Tuning a nanobody against a wheat repeat protein

The target was a pentacotripeptide-repeat region from a PRORP domain-containing protein of wheat, Triticum aestivum. Every structure and binding outcome here was computed, and none was measured.

Target sequence: MMEHNGLTPDEQSYTVLTGALCKAGRREEAYSFLVRKGVPLTKIQYTTLIDGFSKAGNSDIAAALIESMVSEGCTPDKYTYSVLLHALCKQKKLREAFPILDQMTQRGIKCTTVAYTTLMNEMLREGKEDRAKRMFDEMVS

Starting nanobody: EVQLVESGGGLVQTGDSLRLSCAASGSNFSYGTFAWFRQAPGKQRELVARVLIFGITKYADFAKVRFTISRDTAKQTVYLQMSSLRPEDTAVYYCAVNYYLQEYWGQGTQVTVSS

Numbering runs sequentially along each chain, without an antibody scheme. The starting design lay across a mostly helical surface. In CDR1, the binder's Y31 rested on target D60 and I61. In CDR2, I53, F54 and I56 covered a patch including the target's own Y31, V35, F53, I61 and A64, while K58 formed a salt bridge with target E72. In CDR3, Y100 reached from target S59 to E96, and L101 sat against target I66, E67, Y81 and I100. Each trial mutated the best design so far, called the parent.

Trial 1. The variant with I53W, Y99H and Q102I behaved as a weaker binder than the parent in the prediction. In CDR2, W53 traded target L65 for I61. In CDR3, H99 gained a backbone hydrogen bond to target E67, and I102 spread onto target E96 and I100. But the pose shifted, pulling binder F54 off target E28 and I61 and breaking binder Y100's hydrogen bond to target S59. The bulky tryptophan may have crowded its neighbour. The parent stayed.

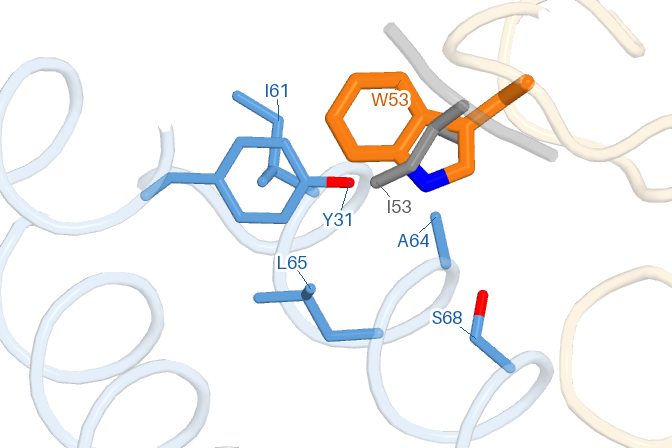
I53W beside target Y31, I61, A64, L65 and S68, with the old side chain gray, the new one orange and target residues blue. These views use one predicted model apiece and draw its polar contacts as dashes; the text goes by what most predictions agree on, which may be fewer bonds.

Trial 2. Here is what G32H and K58L did: they raised predicted affinity. The CDR1 glycine had made no steady contact, whereas H32 lay against target A64 and hydrogen-bonded to E67. L58 gave up the salt bridge to target E72. The pose moved, bringing binder L52 onto target E72 while F54 and I56 lost some packing. The histidine's new contacts plausibly outweighed these losses, though it was not tested alone. Both mutations were carried forward.

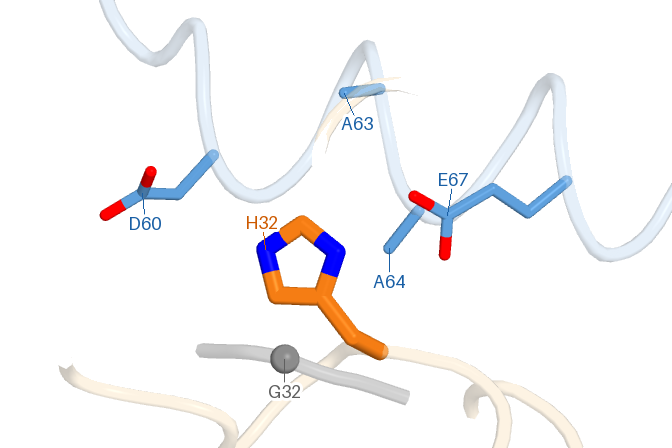
G32H with target D60, A63, A64 and E67.

Trial 3. Y31L with L101H was a large predicted step back from the parent. Binder Y31 had touched target Y31 and I61, and L101 had nestled against target I66, E67, I100 and Q103. The variant could not be placed reliably, so its contacts are unknown. A polar histidine may fit poorly beside two isoleucines, but either mutation could have been responsible. Neither was kept.

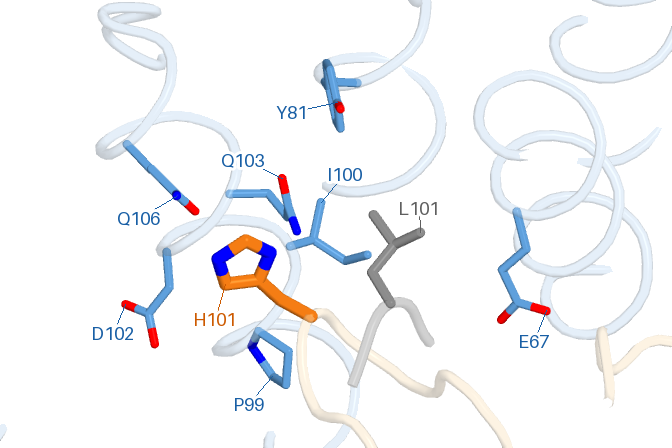
L101H laid onto the earlier pose, near target E67, Y81, P99, I100 and Q103.

Trial 4. With Y31N and T33N, the nanobody was predicted to bind more tightly. N31 hydrogen-bonded to target D60 while staying against I61. T33 had bonded to target E67 through its backbone, and N33 bonded to both E67 and the backbone of A64. Binder H32 let go of target E67, while F54 settled onto target E28, F53 and I61. Small amides can donate hydrogen bonds without adding charge, which probably suited this acidic stretch. The variant became the parent.

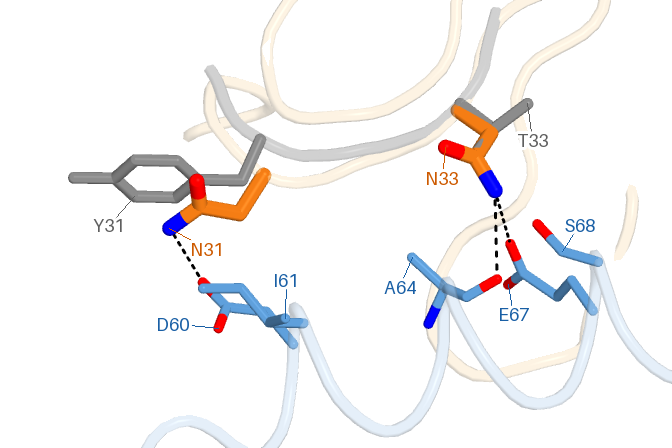
Y31N and T33N with target D60, I61, A64, E67 and S68, the old binder laid onto the new pose.

Trial 5. The computed affinity conferred by H32W and Y100R fell far below the parent's. H32 had touched target D60, but W32 found no steady partner. R100 formed salt bridges with target D60 and E96, yet lost the tyrosine's packing on S59, A63 and L88. Binder N31 and Y99 also lost their hydrogen bonds to target D60 and E96. Charge pairing apparently could not make up for the lost ring contacts and bonds. The parent was retained.

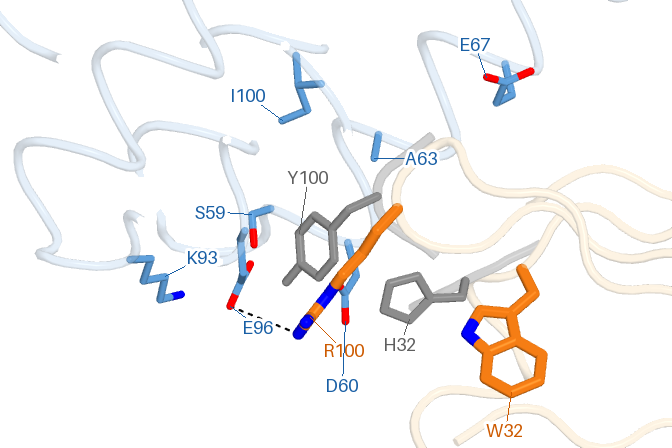
Y100R and H32W with target S59, D60, A63, E67, K93, E96 and I100.

Trial 6. The variant carrying L52Q, I56F and Q102L was modelled as about equal to the parent. L52 had only grazed the target, and Q52 added a hydrogen bond to its S68. F56 covered target Y31 and V35 as isoleucine had, and L102 still leaned on target P99. The new bond brought no evident gain, perhaps because it merely replaced one to water. The parent stayed.

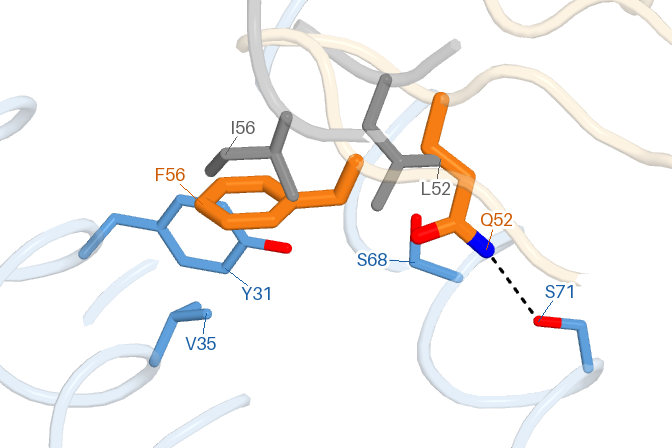
I56F and L52Q with target Y31, V35, S68 and S71.

Trial 7. Together, N33D and L101I sharply lowered predicted affinity. N33 had bonded to target A64 and E67, and L101 had filled a patch lined by target A63, I66, E67, Y81, L84 and I100. No dependable pose emerged. Aspartate lacks asparagine's hydrogen-bond donor and would put a negative charge beside target E67, while isoleucine branches closer to the backbone than leucine. Either could have hurt, and both were dropped.

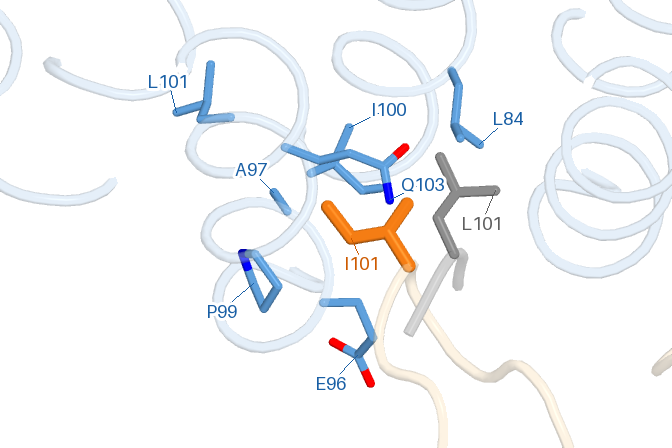
L101I laid onto the earlier pose, near target L84, E96, P99, I100 and Q103.

Trial 8. F54M with L101I was a steep regression in the prediction. The ring of binder F54 had rested among target E28, Y31, F53 and I61, and flexible methionine may be a poor substitute for that flat surface. Again the model settled on no clear pose. Sharing L101I with the previous trial made that mutation a suspect, without isolating it. The parent was unchanged.

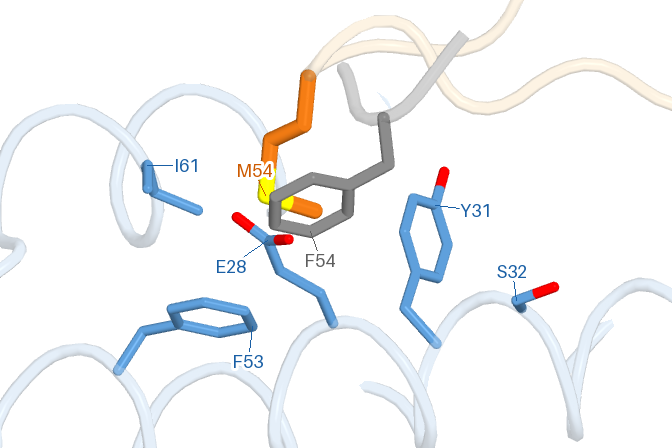
F54M with target E28, Y31, S32, F53 and I61.

Trial 9. As for I53V, L58K and E103T, they gave tighter predicted binding. V53 kept only target A64 from isoleucine's wider footprint. K58 restored the original salt bridge with target E72, and binder N33 gained packing on target A64. Binder position 103 made no steady contact before or after. The restored bridge and the removal of a negative charge may both have helped against this acidic face, though their shares are unknown. All three mutations went forward.

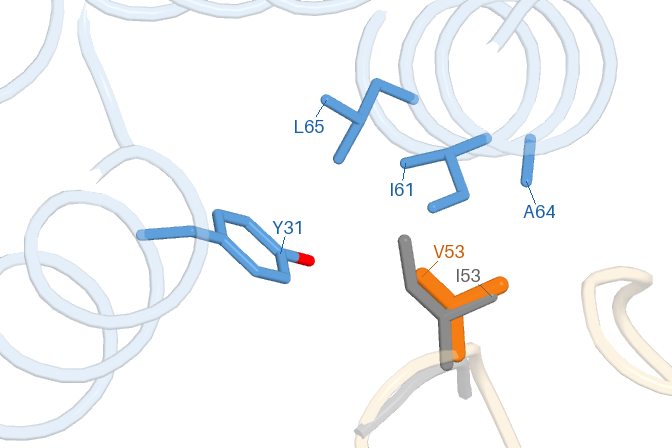
I53V with target Y31, I61, A64 and L65.

Trial 10. The affinity computed for H32N and L101I roughly matched the parent's. H32 had by now only brushed target D60, and N32 had no steady contact. I101 kept target I66, E67 and I100, exchanging A63 and Y81 for Q103, while binder Y100 gained hydrogen bonds to target S59 and the D60 backbone. Isoleucine could therefore be accommodated here, so the earlier setbacks may have come from its partner mutations or the different parent. This variant was not adopted.

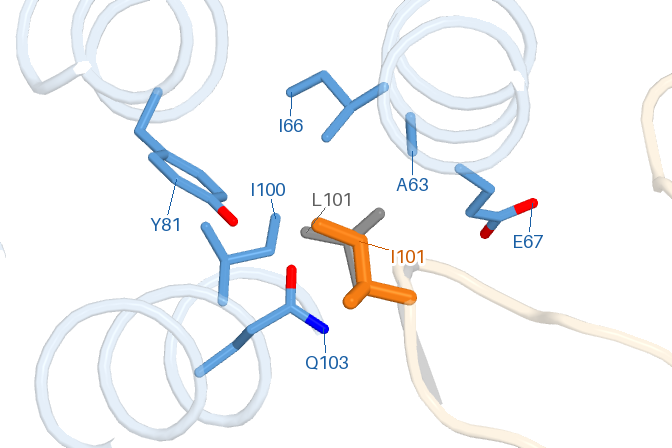
L101I with target A63, I66, E67, Y81, I100 and Q103.

Trial 11. The CDR3 variant N98T, Y99T and Y100F came out as a weaker predicted binder. T98 added a hydrogen bond to target E67, but T99 lost the tyrosine's bond and packing with target E96. F100, lacking the hydroxyl that had bonded to target K93, moved into the patch around target I66 and Y81 that binder L101 had occupied. Binder N31 also lost its bond to target D60. The two tyrosines may have been holding the loop in position. The parent stood.

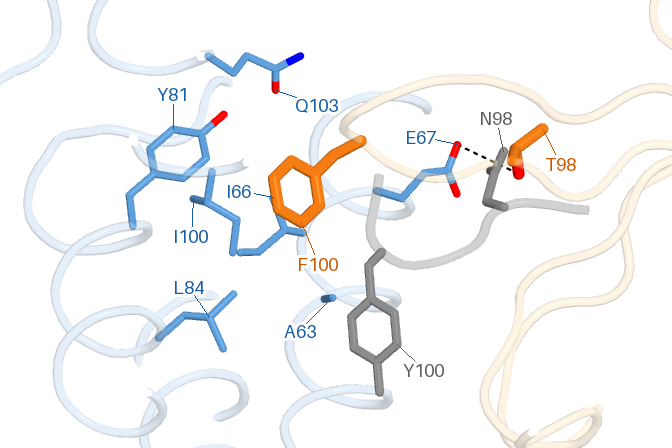
Y100F and N98T with target A63, I66, E67, Y81, L84, I100 and Q103, the old binder laid onto the new pose.

Trial 12. Introducing N98E and Y99N cut predicted affinity heavily. N98 had lain against target E67, whereas E98 scarcely reached it, possibly because like charges repel. N99 lost the hold on target E96. The disruption extended to CDR1, where N31 and N33 lost their hydrogen bonds to target D60 and E67, although binder N28 picked up D60. Neither mutation was kept.

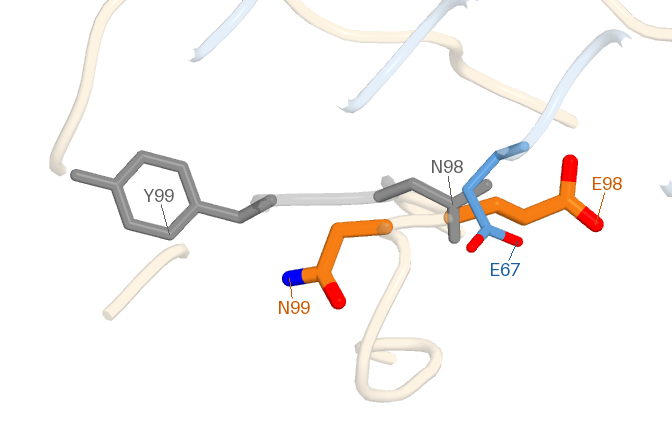
Y99N and N98E near target E67, the old binder laid onto the new pose.

Trial 13. F54E with Y99F marked a large predicted decline from the parent. There was no trustworthy pose to inspect. In the parent's arrangement, binder E54 would put a charge into a largely hydrophobic patch beside target E28, and F99 would lack a hydroxyl to offer target E96. Both are plausible costs, and the parent remained.

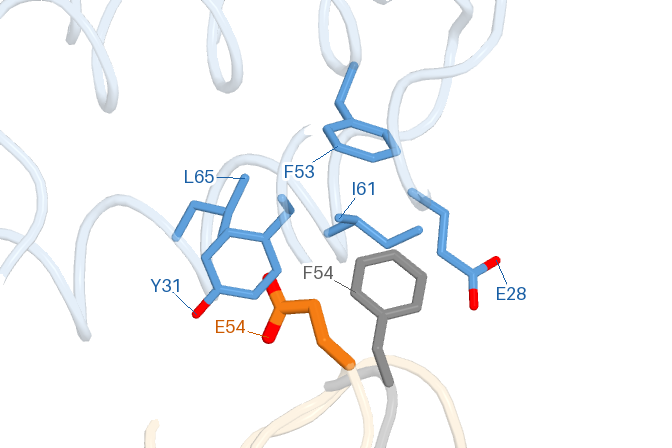
F54E laid onto the earlier pose, with target E28, Y31, F53, I61 and L65.

Trial 14. With I56V, Q102R and T103I, the nanobody was predicted to bind much like the parent. The smaller V56 still reached target Y31 and V35, R102 rested on target P99 as glutamine had, and I103 stayed clear of the target. Binder N33 added a hydrogen bond to target S68 without evident benefit. The parent was kept.

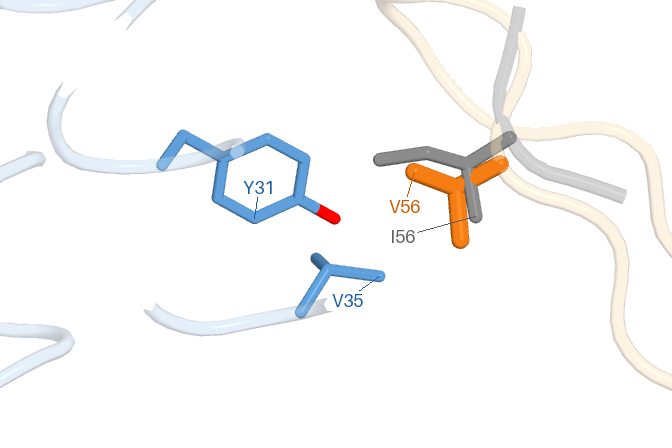
I56V with target Y31 and V35.

Trial 15. The predicted affinity with I56M and Q102K was about level with the parent's. M56 preserved the contacts with target Y31 and V35, K102 preserved the one with target P99, and binder L101 added a touch on target Q103. Both mutated positions seemed to accept varied side chains. The parent stayed.

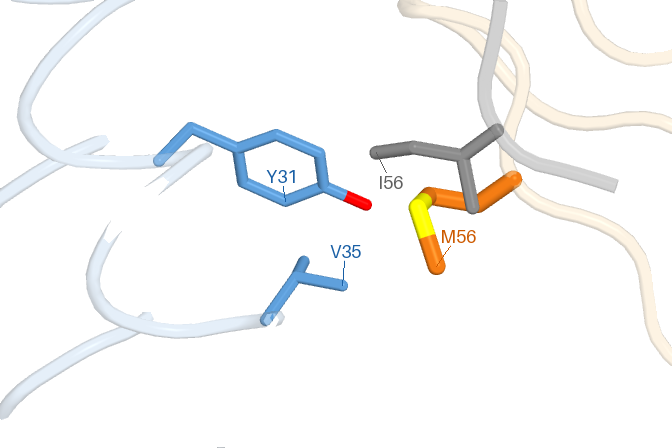
I56M with target Y31 and V35.

The best design overall came from trial 9. It differed from the start by Y31N, G32H, T33N, I53V and E103T, with K58 lost and then restored. Its predicted binding was far better than the starting design's, and its interface was modelled with confidence.

Final nanobody: EVQLVESGGGLVQTGDSLRLSCAASGSNFSNHNFAWFRQAPGKQRELVARVLVFGITKYADFAKVRFTISRDTAKQTVYLQMSSLRPEDTAVYYCAVNYYLQTYWGQGTQVTVSS

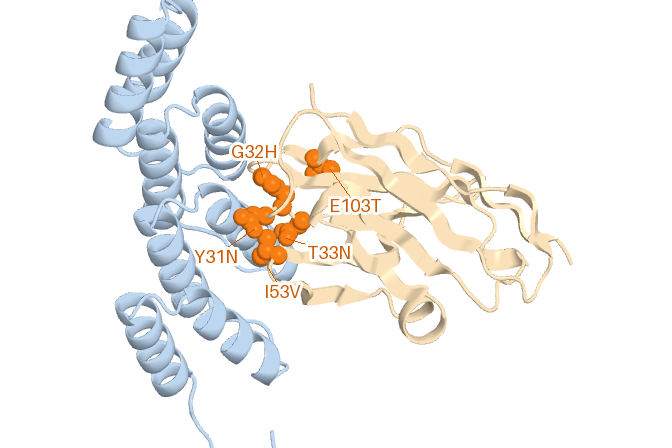
The final complex, with the target pale blue, the binder pale orange and side chains that differ from the start shown as orange spheres.

So what does this target want? Mutations always came in groups, so preferences at single positions are inferences. The predictions favor neutral hydrogen-bond donors in CDR1, with N31 facing target D60 and N33 facing target A64 and E67. In CDR2 they favor a modest side chain at 53, phenylalanine at 54 against target Y31, F53 and I61, and lysine at 58 opposite target E72. In CDR3 they favor Y99 on target E96, Y100 spanning target D60, L88 and K93, and an aliphatic residue at 101, most reliably leucine, against target I66 and I100.

Binder position 56 accepted several hydrophobic side chains, and 102 accepted leucine, arginine or lysine. The predictions argue against adding acids at binder positions 33, 54 or 98, all near target glutamates, and against tryptophan at 32 or 53. They also argue against replacing F54, Y99 or Y100, since every variant that did so was predicted to bind more weakly.